Designing a nanobody against UPF0122 protein HXK80_08675

The target is UPF0122 protein HXK80_08675, from a Lachnospiraceae bacterium.

Target sequence: MDGIIDLGRLYDFYGELLTVHQRQIYEAAVYEDLSLNEIAKENGITKQGVHDLIRRCTRTMEAYEEKLHMIERFQRLQALCEETSTLCQDASLSREELAAGTEEKLQLMLQAISQD

Starting nanobody, numbered sequentially along the chain: QVQLQESGGGLVQAGGSLRLSCAASGRIGVNYLVGWFRKAPGKEREFVAAINWFLGKIYYADSVKGRFAFSRDNAKNTVYLQMNSLKPEDTAVYYCVAIRLLGSILGRPRYEAYWGQGTQVTVSS

Backbone model:
């Protein structure tokens, strides 16, 4: 399921770049799971207006991710942390194997923090 | 709460085709993924294909790209999986799933999954 768009994850990283009005509507749809009709009624606009606003906000945040890759970098760091934890829990590894494997993962984490 | 009912499984010869259907009851929201997973004996459950419900973007596993086609009928609240050029390794129980994505507030992704009962697909050589 990597590469699947999650509107909540986009918002977690880039939502503060939206206007207050955009954020309120986006949160209502994504986190409060309100229907487009309910959101439209609460805001005095059409269902189509709500739909179009959410799509535009999504597209805007996708464009930021295409330039900044903050979600991608965070996901890579999370994966490296999980791999390191698995290494530490593997009772079949010698002390030398664990040290070498852990050092390799730490170097990859440092690379993920640094931009090429 | 979303409930799912699959249909369209069966027995087919290699090279043949089947069309799976999944009818959803209840409301599917904005941050939902709807699609198909499969479980073959001795293997782990495997992603097949899905759609981001609001955006309409379709995703396929590499093993089925070009052979399977995902589609949706909004009026019937139903998704379809057209399976072409079937191979014996496609034999599995196919499950429809709806996944509510809950975002990631600086942590691991969170989701809630609603599974159908599954439909058997058997591909003979």
């Amino acid at each position: 399921m990597d590469g699947i768009i999650d509107l909540g994850r986009l918002y977690d990283f880039y939502g503060e770049l939206l206007t207050v009005h955009q954020r309120q509507i986006y949160e209502a749809a994504v986190y409060e799971d309100l229907s487009l009709n309910e959101i439209a009624k609460e805001n005095g606009i059409t269902k189509q207006g709500v739909h179009d606003l959410i799509r535009r906000c999504t597209r805007t945040m996708e464009a930021y991710e295409e330039k900044l890759h903050m979600i991608e970098r965070f996901q890579r760091l999370q994966a490296l942390c999980e791999e390191t934890s698995t290494l530490c829990q593997d009772a079949s590894l010698s002390r030398e194997e664990l040290a070498a494997g852990t050092e390799e993962k730490l170097q990859l984490m440092l690379q993920a923090i640094s931009q090429d | 709460q979303v409930q799912l009912q699959e249909s369209g499984g069966g027995l087919v010869q290699a090279g043949g085709s089947l069309r799976l259907s999944c009818a959803a009851s209840g409301r599917i929201g904005v941050n939902y993924l709807v699609g198909w997973f499969r479980k073959a004996p001795g293997k782990e459950r495997e992603f097949v294909a899905a759609i981001n419900w609001f955006l309409g973007k379709i995703y396929y596993a590499d093993s089925v790209k070009g052979r399977f086609a995902f589609s949706r009928d909004n009026a019937k609240n139903t998704v379809y999986l057209q399976m072409n050029s079937l191979k014996p390794e496609d034999t599995a129980v196919y499950y429809c799933v709806a996944i509510r994505l809950l975002g990631s507030i600086l942590g691991r992704p969170r989701y809630e999954a609603y599974w159908g009962q599954g439909t058997q697909v058997t591909v003979s050589s």

All structures and effects described here come from a structural model, so they are plausible predictions that no experiment has checked.

1. What happens if we change the binder's Leu55 to Lys in CDR2 and Ile99 to Met in CDR3? Prediction: the design ranks far lower than the start, which remains the working design. Leu55 normally rests against the target's Ile5, Leu7 and Thr58, while Ile99 only grazes its Met1. The variant has no reliable pose. A charge on that largely nonpolar patch is a plausible cause, though either change could be responsible.

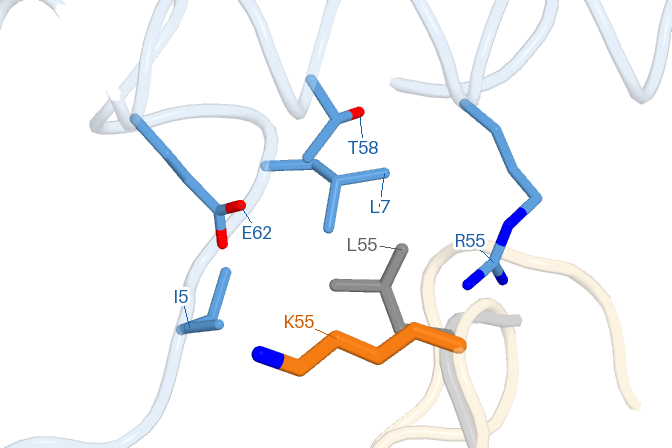
Leu55 to Lys overlaid on the earlier pose, with the old side chain gray, the new one orange and target residues Ile5, Leu7 and Thr58 blue. These views use one predicted model apiece and draw its polar contacts as dashes; the text counts only contacts that most of the models share.

2. How does the binder respond to Ile105 to Arg and Ala113 to Asp, both in CDR3? Prediction: the modelled interaction gets stronger, and this becomes the working design. Where Ile105 packed against the target's Asp12, Arg105 hydrogen bonds to it through its own backbone. Position 113 has no lasting contact before or after, and the binder's Gly107 loses its backbone bond to target Gln78. A positive charge may suit the neighborhood of Asp12, but no salt bridge appears, and neither change can be credited alone.

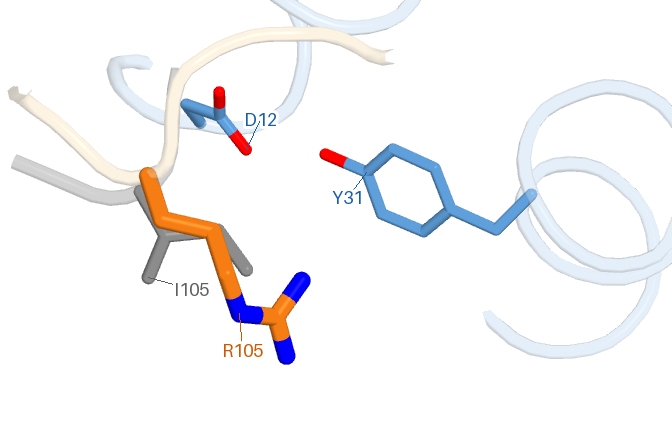
Ile105 to Arg, shown with target residues Asp12 and Tyr31.

3. What about Gly29 to Arg in CDR1 with Tyr59 to Phe in CDR2? Prediction: affinity is expected to fall sharply, so neither change is kept. The binder's Gly29 only brushes target Asp33, whereas Tyr59 packs against target Ile4 and hydrogen bonds to the backbone of Ile5. Phenylalanine lacks the hydroxyl for that bond, and arginine needs much more room than glycine. Either could explain why the model cannot place this variant with confidence.

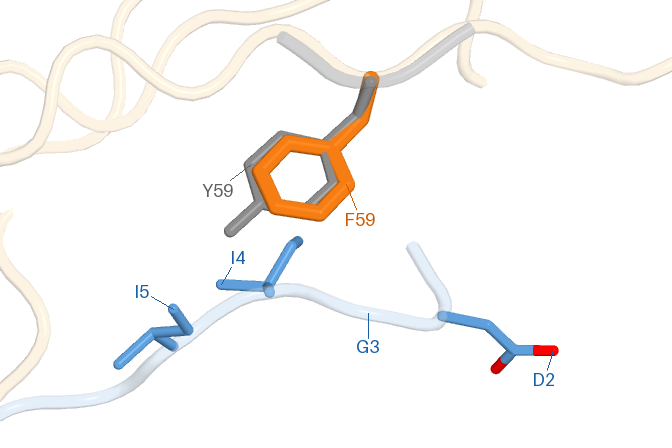
Tyr59 to Phe beside target residues Gly3, Ile4 and Ile5.

4. What do Leu55 to Phe in CDR2 and Leu106 to Tyr in CDR3 do together? Prediction: the design ranks lower and is set aside. Phe55 lies against the target's Leu7, Arg55 and Thr58, but gives up leucine's contact with Ile5 and its backbone bond to Arg55. Tyr106 hardly reaches target Phe74, which Leu106 packed against. Although the binder's Gly107 regains its bond to Gln78, both rings seem to fit less snugly than the leucines.

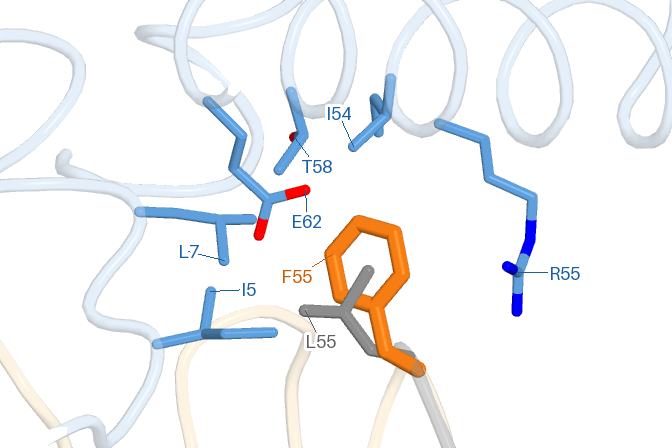
Leu55 to Phe among target residues Ile5, Leu7, Arg55 and Thr58.

5. Does Leu106 to Met on its own make a difference? Prediction: the ranking is about the same, and the working design keeps leucine. Met106 trades packing on the target's Phe74 for glancing contact with Asp12, Phe13 and Phe74. The binder also loses Tyr32's packing on target Asp33 and Gly103's backbone bond to target Asp6. Close packing at position 106 appears to be dispensable.

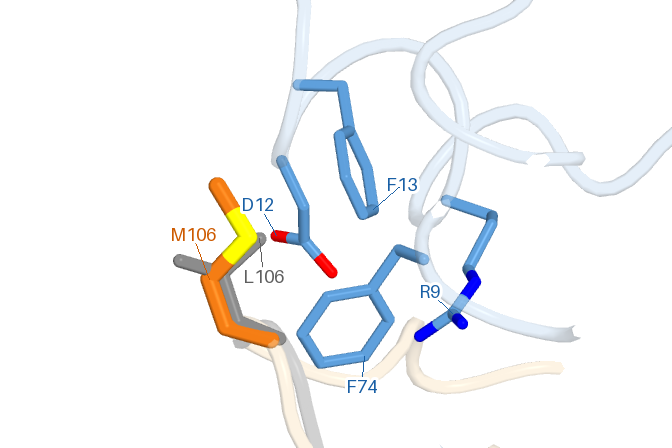
Leu106 to Met near target residues Asp12, Phe13 and Phe74.

6. And Leu106 to Val? Prediction: affinity in the model is essentially unchanged, so leucine stays. The shorter valine leaves the target's Phe74 and only skims its Gln78. The binder's Gly107 gains a backbone bond to Gln78, while Arg105 loses its bond to target Asp12. This stretch of CDR3 seems able to exchange contacts at little cost.

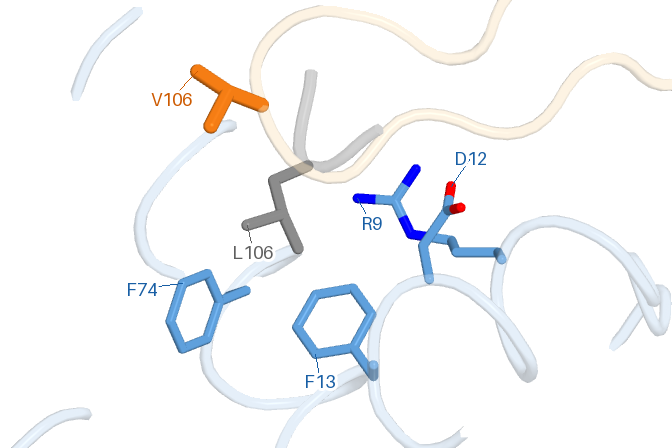
Leu106 to Val with target residues Arg9, Asp12, Phe13 and Phe74.

7. What follows from Phe54 to Arg and Lys57 to Gln, both in CDR2? Prediction: the modelled interaction gets much weaker, and the pair is dropped. The binder's Phe54 sits against His51, Ile54 and Arg55 on a target helix, while Lys57 only brushes target Gly3 and Ile5. No dependable pose emerges. Replacing a well-packed ring with a positive charge beside the target's Arg55 is the likelier problem, but it is not tested alone.

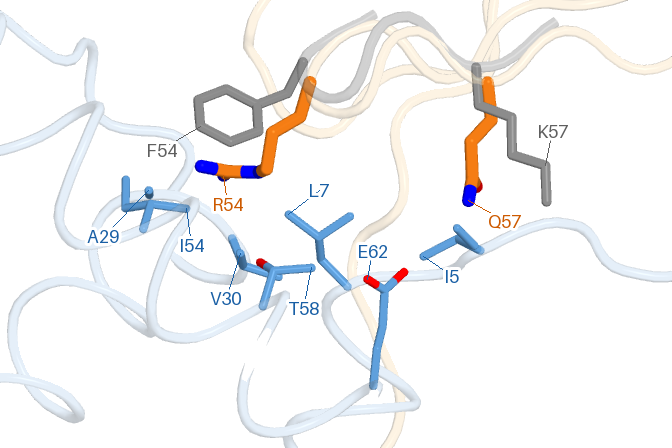
Phe54 to Arg and Lys57 to Gln overlaid on the earlier pose, with target residues Ile5, Leu7, Ile54 and Glu62.

8. How do Arg27 to Val and Asn31 to Val in CDR1 affect things? Prediction: this design ranks far below the working one and is discarded. The binder's Arg27 forms a salt bridge with target Asp33 and hydrogen bonds to its backbone. Asn31 hydrogen bonds to target Asp6 and the backbone of Leu7. A valine side chain can do none of this, which probably explains why the model finds no convincing pose.

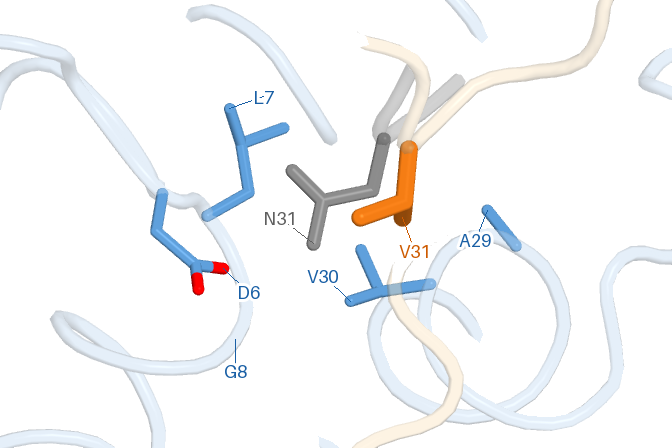
Asn31 to Val overlaid on the earlier pose, beside target residues Asp6, Leu7 and Val30.

9. What is the effect of Gly29 to Trp in CDR1 plus Leu106 to Phe in CDR3? Prediction: there is a steep fall in computed affinity, and the working design stands. Before the changes, Gly29 is in faint contact with the target's Asp33 and Leu106 packs on its Phe74. Afterward the pose is uncertain. This also happened with arginine at position 29, hinting that the loop needs glycine's small size or flexibility, though both designs include a second change.

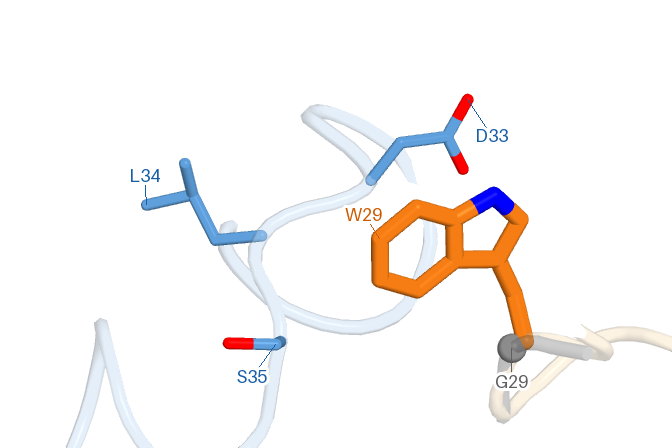
Gly29 to Trp next to target residues Asp33, Leu34 and Ser35.

10. Where does Leu55 to Tyr take us by itself? Prediction: the modelled interaction gets weaker, so leucine is retained. Tyr55 keeps contact with the target's Ile5, Arg55 and Thr58, reaches Arg59 and hydrogen bonds to Glu62. However, it leaves target Leu7, and the binder's Tyr32 stops packing on target Asp33. Extra contacts do not guarantee a gain, and leucine's shape probably suits this spot better than a long polar ring.

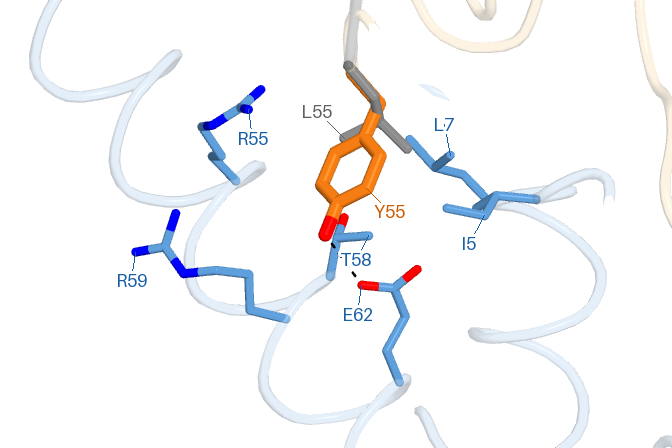
Leu55 to Tyr with target residues Ile5, Leu7, Thr58, Arg59 and Glu62.

11. What if Arg27 to Leu in CDR1 comes with Leu55 to Ile in CDR2? Prediction: the ranking drops a long way, and neither change carries forward. The model cannot settle on a pose. Leucine at position 27 cannot form the salt bridge to target Asp33, and isoleucine branches closer to the backbone than Leu55, which may disturb packing on target Ile5, Leu7 and Thr58. Together with design 8, this suggests that Arg27 matters, without isolating it.

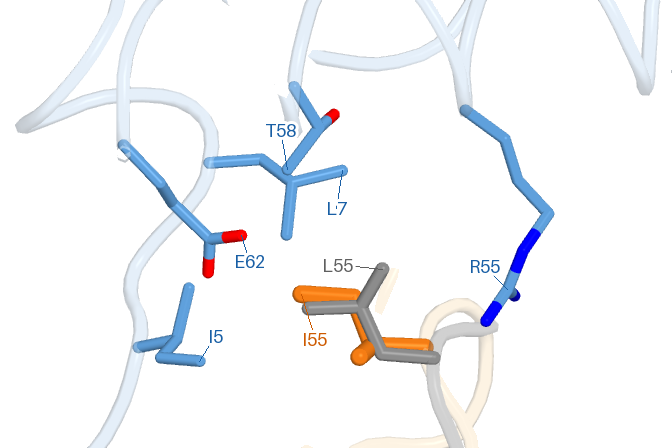
Leu55 to Ile overlaid on the earlier pose, among target residues Ile5, Leu7 and Thr58.

12. How do Val30 to Gln in CDR1 and Leu106 to Arg in CDR3 fare? Prediction: expected affinity falls, so both are left behind. Gln30 keeps valine's contact with target Ala29 and adds Leu36, while Arg106 leaves Phe74 and finds no stable partner. The binder picks up packing on target Met1 and Leu7, but its Tyr32 lets go of Asp33 and its Arg27 of Ser35. Loosening CDR1 around that target loop may outweigh the gains.

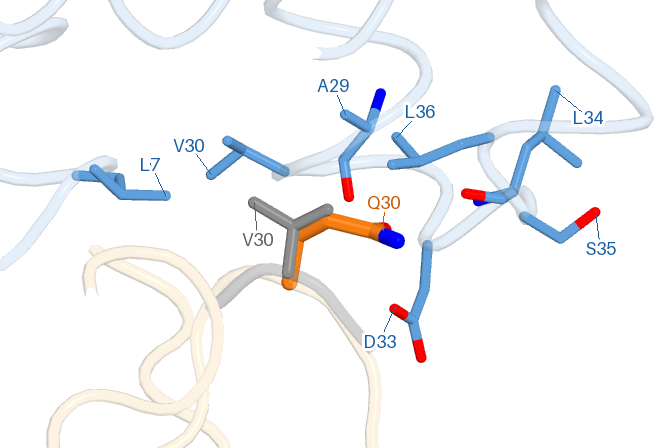
Val30 to Gln near target residues Ala29, Asp33, Ser35 and Leu36.

13. What does Asn31 to Asp in CDR1 do alone? Prediction: the modelled interaction becomes far weaker, and asparagine stays. Asp31 still hydrogen bonds to the target's backbone, at Leu7 and now Gly8, but the bond to target Asp6 gives way to two negative charges side by side. The pose shifts, and the binder's Asn52 and Leu55 lose their hold on target Ile5. Since the two side chains are nearly the same shape, repulsion and the loss of a hydrogen bond donor are the likely causes.

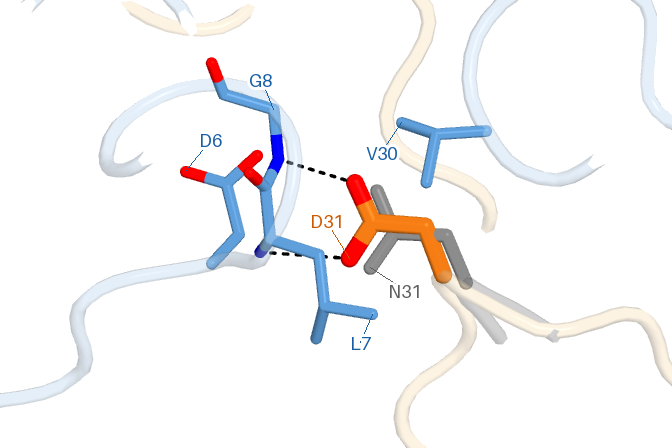
Asn31 to Asp beside target residues Asp6, Leu7 and Gly8.

14. What comes of Leu33 to Ile in CDR1 and Leu55 to Ser in CDR2? Prediction: the design ranks lower, leaving the working design as it is. Ile33 keeps packing on target Ile4 and adds Asp6, but Ser55 loses Ile5 and Leu7 and only grazes the target's Arg55, Thr58 and Glu62. The binder's Asn31 also abandons target Asp6 and Leu7, bonding instead to the backbone of target Val30. Serine is probably too small to replace leucine, though Ile33 may contribute to the rearrangement.

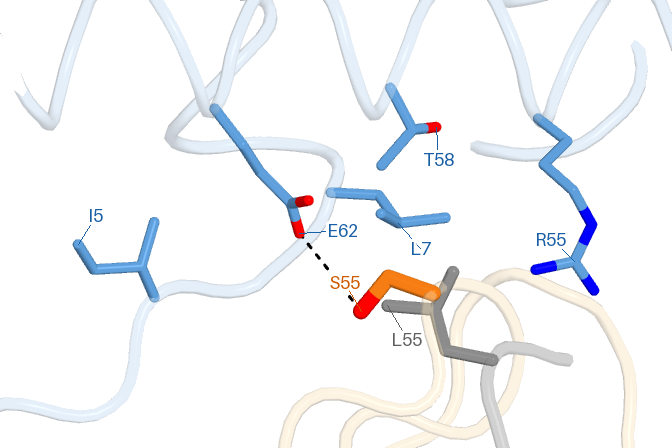
Leu55 to Ser with target residues Ile5, Leu7, Arg55, Thr58 and Glu62.

15. What about Lys57 to Arg in CDR2 together with Glu112 to Ile in CDR3? Prediction: affinity rises in the model, giving a new working design. Lys57 only brushed the target's Gly3 and Ile5, whereas Arg57 forms a salt bridge with its Glu62. Position 112 makes no persistent contact either way. The binder also gains packing from Phe47 on target Ile4 and Arg108 on Glu82, plus Gly107's bond to Gln78. The salt bridge is the most direct explanation, but an indirect effect of Ile112 remains possible.

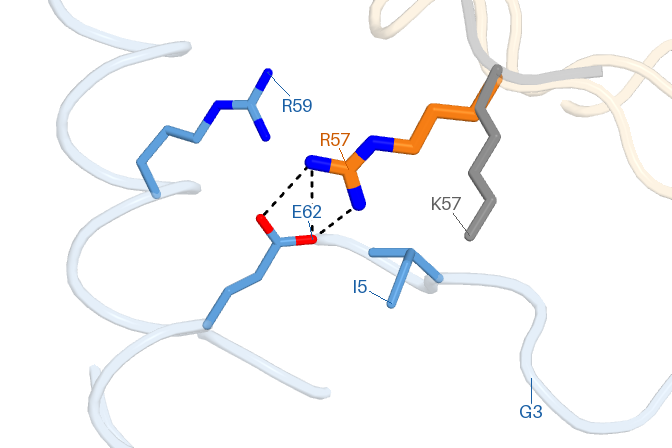
Lys57 to Arg with target residues Gly3, Ile5, Arg59 and Glu62.

16. How does CDR2 respond to Phe54 to Ile and Leu55 to Phe? Prediction: the design ranks much lower and is not kept. Phe54 had packed against the target's His51, Ile54 and Arg55, and Leu55 against its Ile5, Leu7 and Thr58. The pair is still hydrophobic, yet no trustworthy pose remains. Shape therefore seems to matter here as well as nonpolar character.

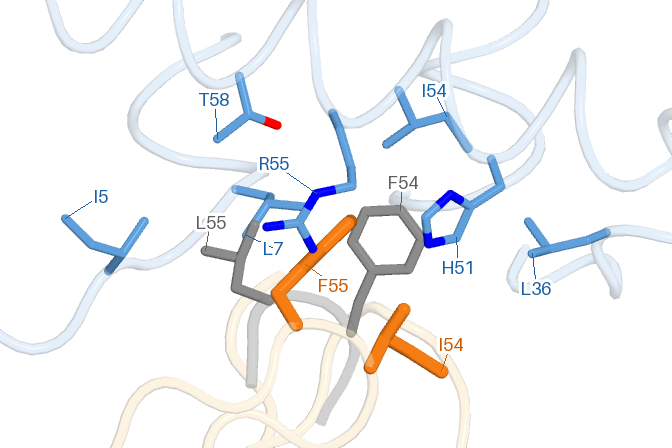
Phe54 to Ile and Leu55 to Phe overlaid on the earlier pose, with target residues Ile5, Leu7, His51, Ile54 and Thr58.

17. What happens with Asn52 to His in CDR2? Prediction: the modelled interaction gets stronger, and the change is kept. Asn52 hydrogen bonded to the backbone of target Ile5, whereas His52 packs against both Ile5 and Leu7. The binder's Arg108 loses its packing on target Glu82 but keeps the salt bridge. As the only change, histidine earns the credit, probably because its ring covers this nonpolar patch better than asparagine does.

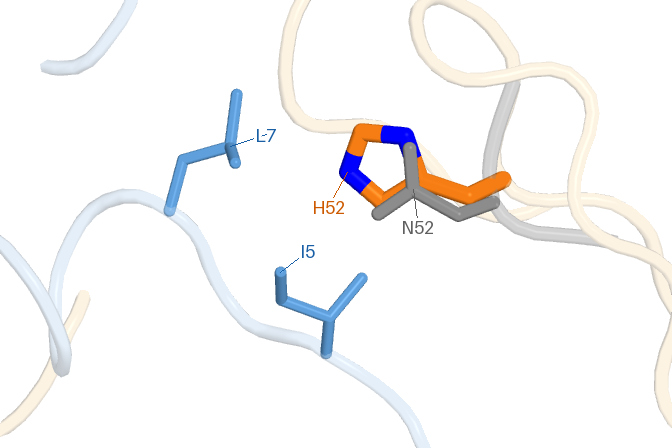
Asn52 to His against target residues Ile5 and Leu7.

Design 17 is the best overall, ranking far higher than the start with a confidently predicted interface. It carries Asn52 to His, Lys57 to Arg, Ile105 to Arg, Glu112 to Ile and Ala113 to Asp.

Final sequence: QVQLQESGGGLVQAGGSLRLSCAASGRIGVNYLVGWFRKAPGKEREFVAAIHWFLGRIYYADSVKGRFAFSRDNAKNTVYLQMNSLKPEDTAVYYCVAIRLLGSRLGRPRYIDYWGQGTQVTVSS

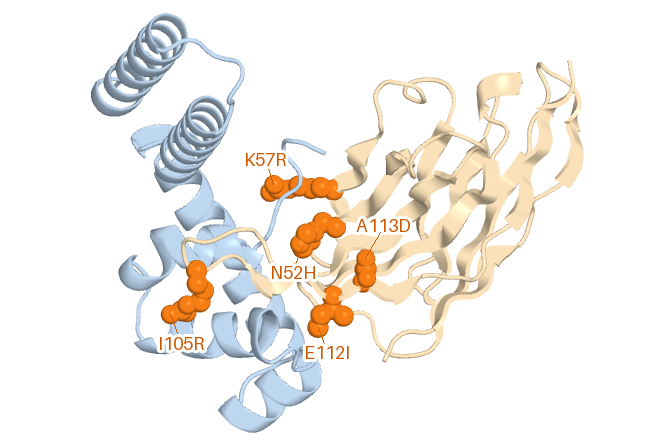
The whole final complex, with the target pale blue, the binder pale orange and side chains that differ from the start as orange spheres.

So what does this target want? The predictions favor close-fitting cover for its N-terminal stretch and a nearby helix. The binder's His52 and Leu55 meet target Ile5, with His52 also on Leu7. Phe54 rests on the helix at His51, Ile54 and Arg55, and Leu33, Phe47 and Tyr59 cover target Ile4.

The target's acidic residues favor hydrogen bond donors and positive charges: Asn31 for Asp6, Arg27, Tyr32 and Arg100 for Asp33, Arg57 for Glu62 and Arg108 for Glu82. Binder position 106 is more forgiving, accepting leucine, methionine or valine.

The clearest things to avoid are a negative charge at binder position 31 and tyrosine at 55. Paired changes also argue, less directly, against other replacements for Leu55, bulk at position 29, and giving up Arg27, Phe54 or the hydroxyl of Tyr59.